Client: The target is an IclR-type helix-turn-helix domain-containing protein from Psychrobacter, possibly just one domain of it.

Target sequence: MMNGPIEKIFRIMRLINSSNQPLNPREIADKTDMNIRTVQRLALHLTEEGLIDFGNRSNGYEFMKKGLKV

Starting nanobody, numbered sequentially: QVQLQESGGGLVQAGGSLRLSCAASGRTFVIMITGWFRQAPGKEREFVAAIIWSSGSTKYVDSVKGRFTISRDNSKNTVYLEMNSLKPEDTAVYYCGAILYDSDLLGGEEEYAYWGQGTQVTVSS

Folding the sequences together gives this model.
Amino acid sequence: MMNGPIEKIFRIMRLINSSNQPLNPREIADKTDMNIRTVQRLALHLTEEGLIDFGNRSNGYEFMKKGLKV
Amino acid sequence: QVQLQESGGGLVQAGGSLRLSCAASGRTFVIMITGWFRQAPGKEREFVAAIIWSSGSTKYVDSVKGRFTISRDNSKNTVYLEMNSLKPEDTAVYYCGAILYDSDLLGGEEEYAYWGQGTQVTVSS
Repeated sequence: MMNGPIEKIFRIMRLINSSNQPLNPREIADKTDMNIRTVQRLALHLTEEGLIDFGNRSNGYEFMKKGLKV
Repeated sequence: QVQLQESGGGLVQAGGSLRLSCAASGRTFVIMITGWFRQAPGKEREFVAAIIWSSGSTKYVDSVKGRFTISRDNSKNTVYLEMNSLKPEDTAVYYCGAILYDSDLLGGEEEYAYWGQGTQVTVSS
């Protein structure tokens, strides 16, 4: 069983893509049991690659599946 | 990603002043909080000051209150730490860090996603 960087990316993507709401880094870290620093860095990377969306900056750094209307 | 670079460190006599800069580049619009930390040889990194980008609200460690001021230029991606009345115990490498969400743990170093490489401040007697 792999617990490396690729597996962490998939855990974040599965969570984000299964959610009908934007999630902030603390919520992602709690739901994935991942380090908050790692969540922030990986989620931003996924956003830069166009694999998830970033939105609602007034509430801080929130992540959502592509095309989610909030 | 986000990159941070500190500058403005140096050697100063006790009672003197320095202004540190933390310049951000990359996707800087994602930064919500910038904090300053310092680490003296043989000691743990300790919190100094932080600023929330949206509100301008600040937090300081007690030992620097009244002497240090953290500020942000709204037109620039730069946060400043103005250090006045410097003491030998302020000698340390100063690091800036960034949090990408609205954390209420401004002094928790584990909250910070990105860090600069540090700038040395030396205060002589």

Where is the site?

Consultant: It spans target helix residues including R26, Q40, R41, L44 and E48, strand residues F54, Y61 and F63, and the loop around N59. All structures and binding effects here are computed estimates, untested by experiment. Mutations are always in the binder, and the residues they contact are the target's.

Client: In CDR1, R27 touches target E48, and V30 touches L44, F54 and Y61. Do R27→H and V30→M reduce affinity?

Consultant: No, predicted affinity increases, making this the working design. H27 hydrogen-bonds to E48 and meets L44, while M30 trades F54 for F63. Methionine's reach may suit this hydrophobic patch, though either mutation could be responsible.

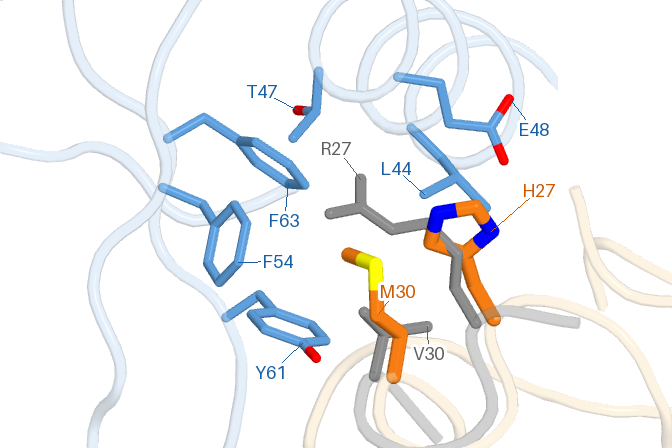
R27→H and V30→M near target L44, E48 and F63, with old side chains gray, new ones orange and target residues blue. The close-ups each come from a single predicted structure, whose polar contacts are dashed; only those that persist from model to model count as bonds in the text.

Client: In CDR3, Y101 and E111 bond to target R26, D102 pairs backbones with N59, and Y112 grazes R37. Which way do Y101→I, D102→P, E111→Y and Y112→L move binding?

Consultant: Sharply downward in the prediction, with no reliable placement. Losing both R26 partners may hurt, and proline lacks a backbone hydrogen to donate.

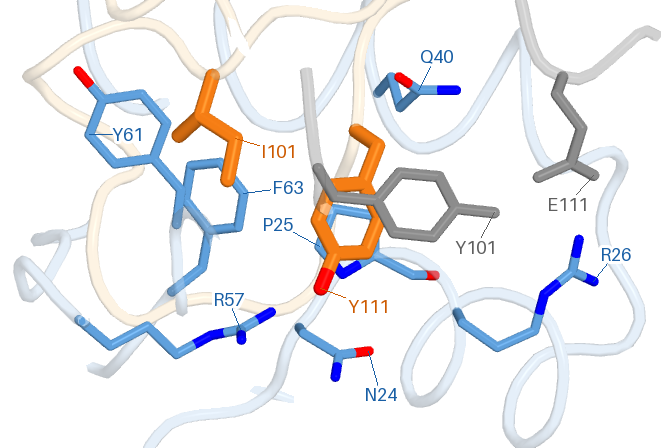
E111→Y and Y101→I overlaid on the earlier pose, near target P25, R26 and Q40.

Client: F29 and M30 cover the target's aromatic patch, S55 in CDR2 has no steady partner, and D102 meets N59. Would F29→S, M30→S, S55→D and D102→N bind any differently?

Consultant: Yes, far more weakly, by prediction. The docking becomes uncertain, perhaps because small serines leave that patch uncovered.

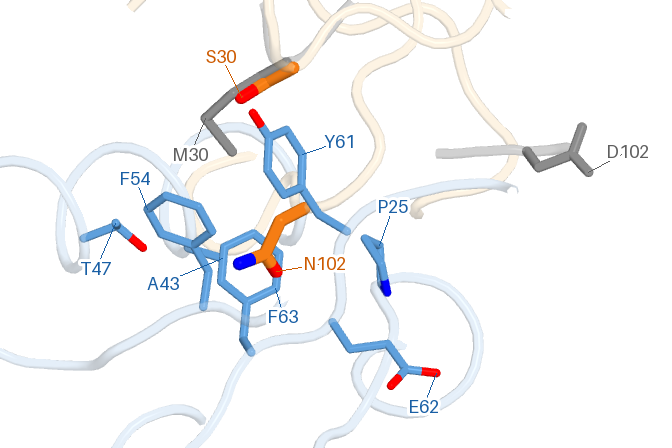
M30→S and D102→N overlaid on the earlier pose, near target F54, Y61 and F63.

Client: F29 touches target F54 and Y61, Y101 bonds to R26, and A113 and Y114 meet R41. Do F29→R, Y101→F, A113→P and Y114→K lower affinity?

Consultant: Yes, predicted affinity plunges, and no dependable pose emerges. Added positive charge may suit this arginine-rich site poorly, but no mutation is isolated.

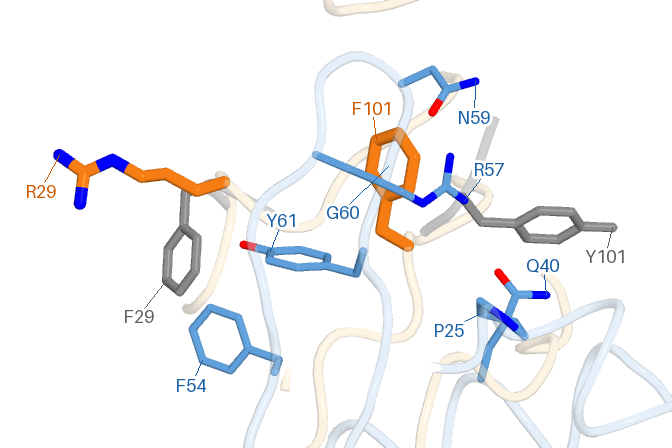
Y101→F and F29→R overlaid on the earlier pose, near target P25, F54 and Y61.

Client: With F29 against target F54 and Y61, and D102 against N59, where do F29→D and D102→Y take binding?

Consultant: Steeply down in the model. Both backbone bonds survive, but the ring's packing at 29 disappears and the binder shifts. The blame is hard to assign.

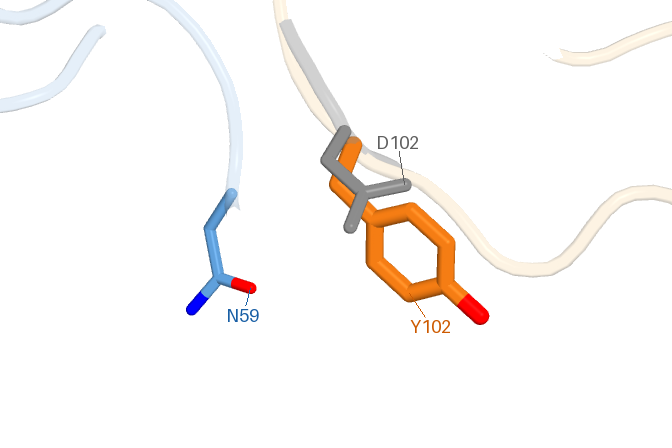
D102→Y beside target N59.

Client: L100 rests on target Q40 and L44, while E110 skims I36 and R37. Would L100→N and E110→R change binding?

Consultant: Yes, it is predicted to be much weaker, with no trustworthy pose. Asparagine sacrifices hydrophobic surface, and arginine may be repelled by R37.

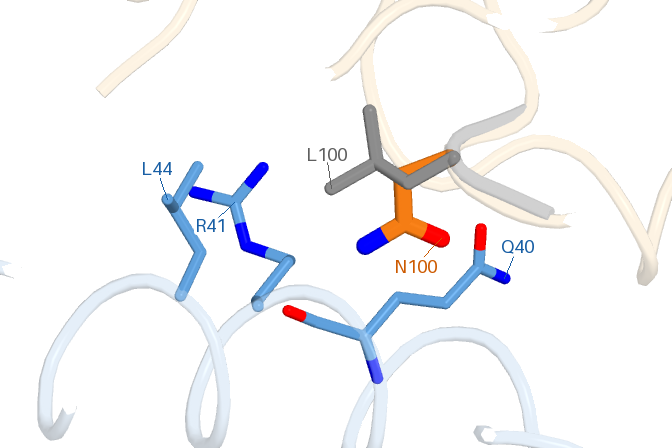
L100→N overlaid on the earlier pose, near target Q40, R41 and L44.

Client: I99 only brushes target Q40, as Y112 does R37. Do I99→V and Y112→D cost affinity?

Consultant: Yes, heavily, in a prediction that cannot place the binder securely. Such faint contacts don't explain it; CDR3's shape may be disturbed.

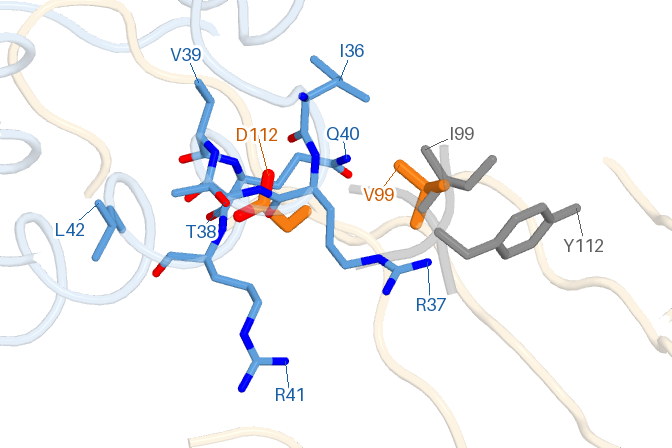
Y112→D and I99→V overlaid on the earlier pose, near target R37 and Q40.

Client: M32 touches target G60, I99 grazes Q40, D102 meets N59, and G108 has no lasting contact. In what direction do M32→F, I99→G, D102→Y and G108→N move binding?

Consultant: Upward, as modeled, so all four enter the working design. F32 spreads across S58 through Y61, and Y102 adds a backbone bond to N59. L100 pairs backbones with Y61 but leaves L44, while Y101 gains N24 and N59, losing Q40 and its R26 hydrogen bond. A closer fit along the target's loop and strand may explain the shared gain.

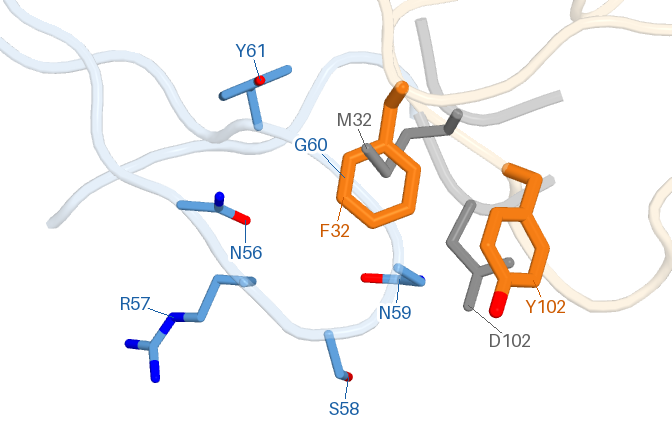
M32→F and D102→Y against target S58, N59, G60 and Y61.

Client: Y101 now touches target N24, P25, R26, I36 and N59, and Y102 bonds to N59. Would Y101→L and Y102→F bind differently?

Consultant: Yes, much more weakly by prediction, with the pose in doubt. Leucine may not fill tyrosine's broad niche, though both hydroxyls also vanish.

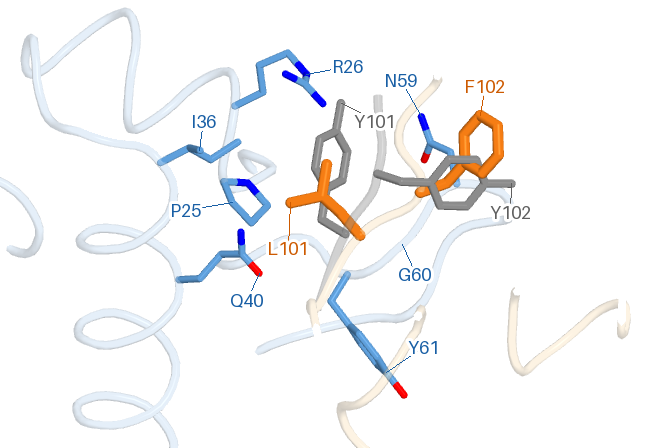
Y101→L and Y102→F near target P25, R26 and N59.

Client: L100 bonds to target Q40 and Y61, and Y114 lies against R41 and L44. Do L100→D and Y114→V reduce affinity?

Consultant: Yes, predicted affinity falls greatly, and no convincing complex forms. Burying a charge and shrinking an aromatic side chain could both hurt.

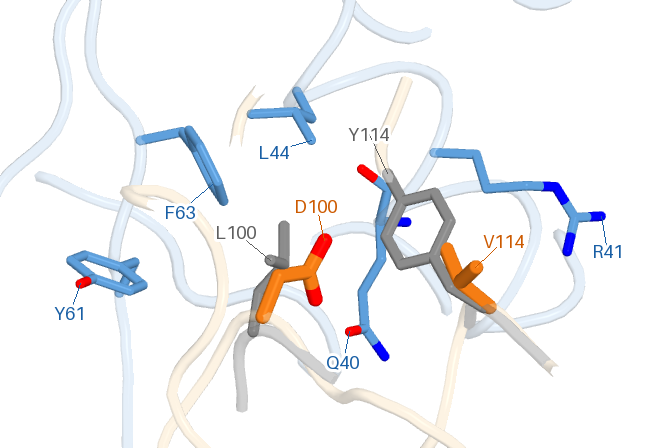
L100→D and Y114→V overlaid on the earlier pose, near target Q40, R41 and L44.

Client: S103 just brushes target N59. Which way, if any, does S103→E move binding?

Consultant: Predicted binding stays put, so serine remains. E103 forms a salt bridge with R26, but neighboring contacts rearrange, possibly canceling any benefit.

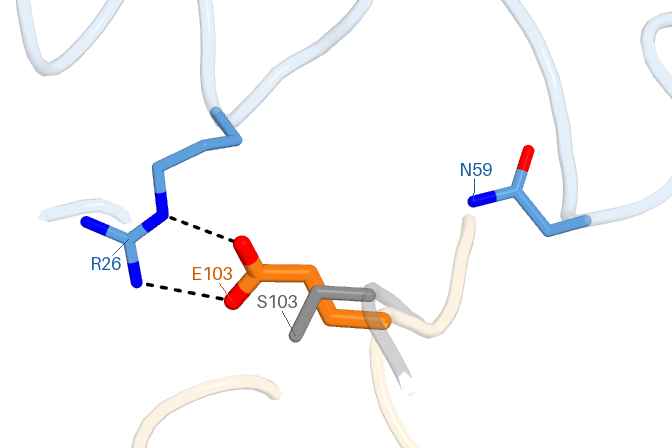
S103→E near target R26 and N59.

Client: H27 touches target L44 and E48, and M30 touches L44, F54, Y61 and F63. Would reverting with H27→R and M30→V make a difference?

Consultant: Yes, modeled binding is far weaker. R27 forms a salt bridge with E48 but leaves L44, V30 misses Y61 and F63, and F32 loses Y61. The lost packing apparently outweighs the charge pair.

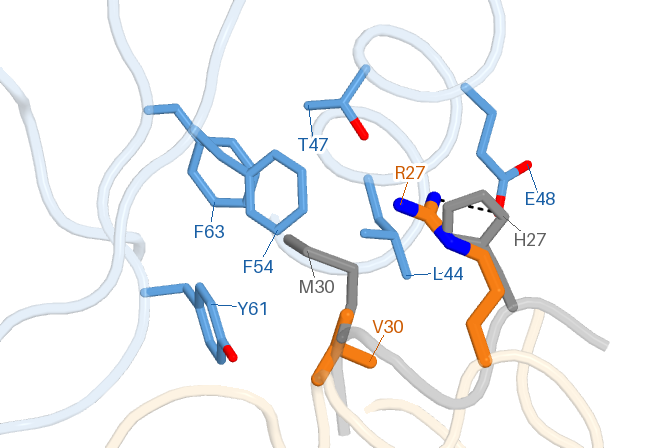
H27→R and M30→V near target L44, E48, Y61 and F63.

Client: Does S103→D, replacing that light touch on target N59, lower affinity?

Consultant: No, predicted affinity holds steady, and the working design stands. Aspartate also pairs with R26, while E111 loses I36. Since E111 already engages R26, another acid may add little.

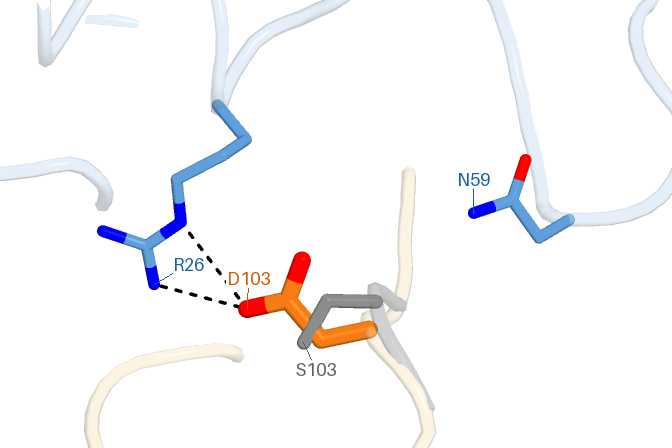
S103→D near target R26 and N59.

Client: M30 sits among target L44, F54, Y61 and F63. Where does M30→L take binding?

Consultant: Far downward in the prediction. Leucine keeps the other contacts but misses F63, as valine does. Methionine's long, unbranched chain probably reaches where branched ones cannot.

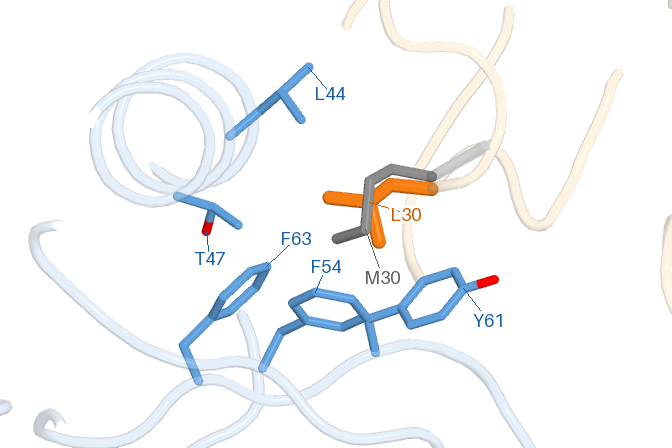
M30→L near target L44, F54, Y61 and F63.

Client: Y101 lies over target P25 and R26, and Y114 over R41 and L44. Would Y101→D and Y114→M alter binding?

Consultant: Yes, it is expected to weaken greatly, with no credible placement. Both rings may supply flat packing surfaces that the replacements lack.

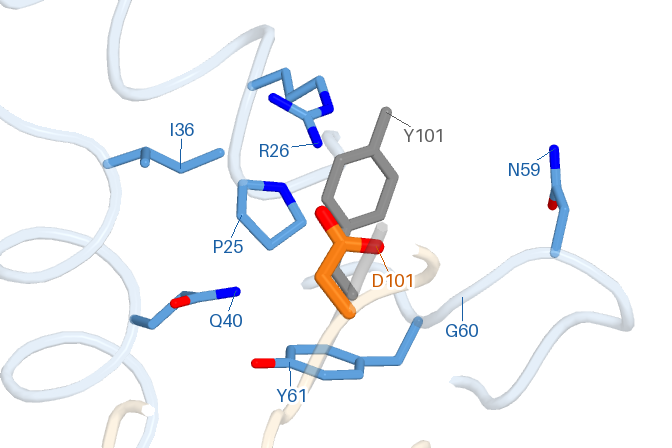
Y101→D near target P25, R26 and I36.

Client: F29 touches target F54 and bonds through backbone to Y61. Does F29→D alone reduce affinity?

Consultant: No, predicted affinity rises, and D29 joins the working design. It loses F54 but keeps the Y61 bond, while E110 gains a salt bridge with R26. Negative charge may suit this basic target. Yet D29 with Y102 fares badly in the earlier background, so the benefit seems to depend on the other mutations since adopted.

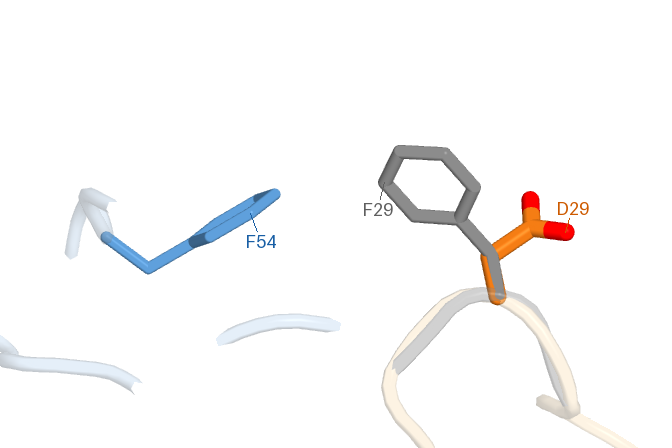
F29→D beside target F54.

Client: E111 forms a salt bridge with target R26, touches I36 and bonds through backbone to Q40. Which way does E111→D move binding?

Consultant: Downward, as computed, so glutamate stays. Only the Q40 bond survives, and E110 also loses R26. Aspartate is probably too short.

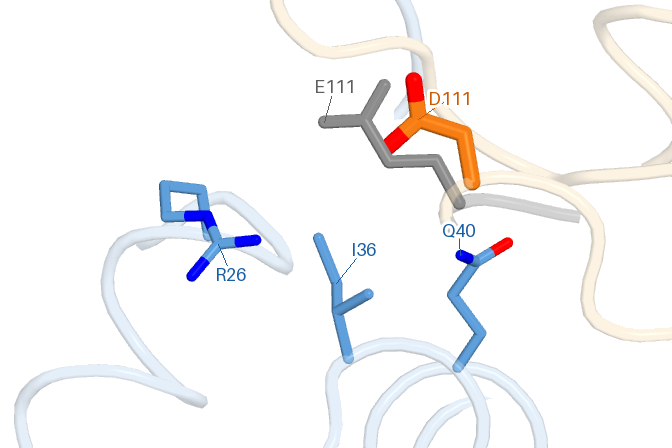
E111→D near target R26, I36 and Q40.

Client: L105 has no steady target contact, while E111 holds R26, I36 and Q40. Would L105→R with E111→D bind differently?

Consultant: No, about the same by prediction, and neither is adopted. D111 again keeps only Q40, while S103 gains a backbone bond to N59. R105 seems to offset the loss without a stable contact of its own, perhaps by reshaping CDR3.

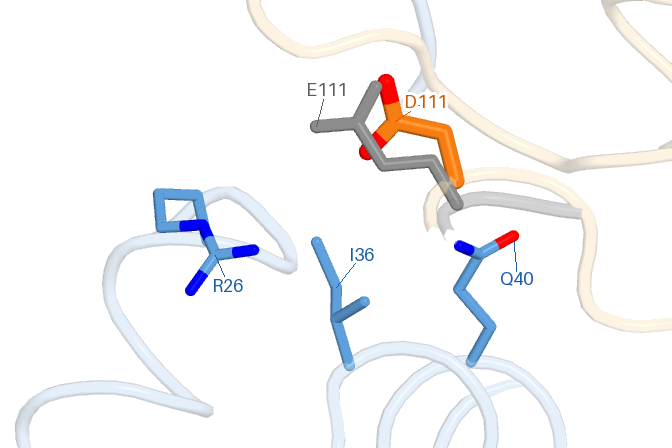
E111→D near target R26, I36 and Q40.

Client: F32 covers target S58 through Y61, L100 bonds to Q40 and Y61, and Y102 and S103 meet N59. Do F32→K, L100→I, Y102→N and S103→T lower affinity?

Consultant: Yes, predicted affinity drops sharply. K32 bonds to N56 but leaves S58 and N59, I100 trades Q40 for P25 and L44, and N102 and T103 hold N59 less closely. Binder Q1 and H27 also lose helix contacts, suggesting a broadly poorer fit.

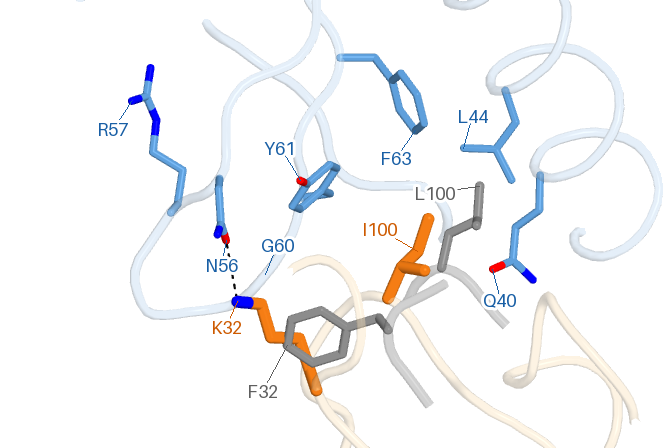
L100→I and F32→K near target Q40, L44, N56 and Y61.

Client: Which design is best overall?

Consultant: The one carrying R27→H, F29→D, V30→M, M32→F, I99→G, D102→Y and G108→N. It has a confidently modeled interface and is predicted to bind far better than the start.

Final sequence: QVQLQESGGGLVQAGGSLRLSCAASGHTDMIFITGWFRQAPGKEREFVAAIIWSSGSTKYVDSVKGRFTISRDNSKNTVYLEMNSLKPEDTAVYYCGAGLYYSDLLGNEEEYAYWGQGTQVTVSS

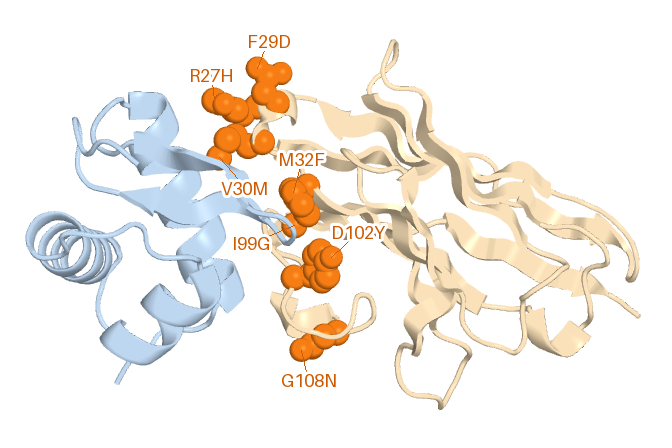
The final complex, with the target pale blue, the binder pale orange and mutated side chains as orange spheres.

Client: What does this target want from a binder?

Consultant: The predictions favor methionine at binder position 30, reaching across target L44, F54 and Y61 to F63, and glutamate at 111, long enough to meet R26. In this setting they also favor aspartate at 29.

With less certainty, since these change only in groups, they favor binder H27 beside target E48, F32 along S58 through Y61, and tyrosines at 101 and 114 against the helices. Binder L100 and Y102 supply backbone bonds to Y61 and N59.

The predictions argue against branched side chains at 30, shortening 111 on its own, and combinations that make 100 polar or replace Y101 or Y114. An extra salt bridge from 103 brings no predicted gain.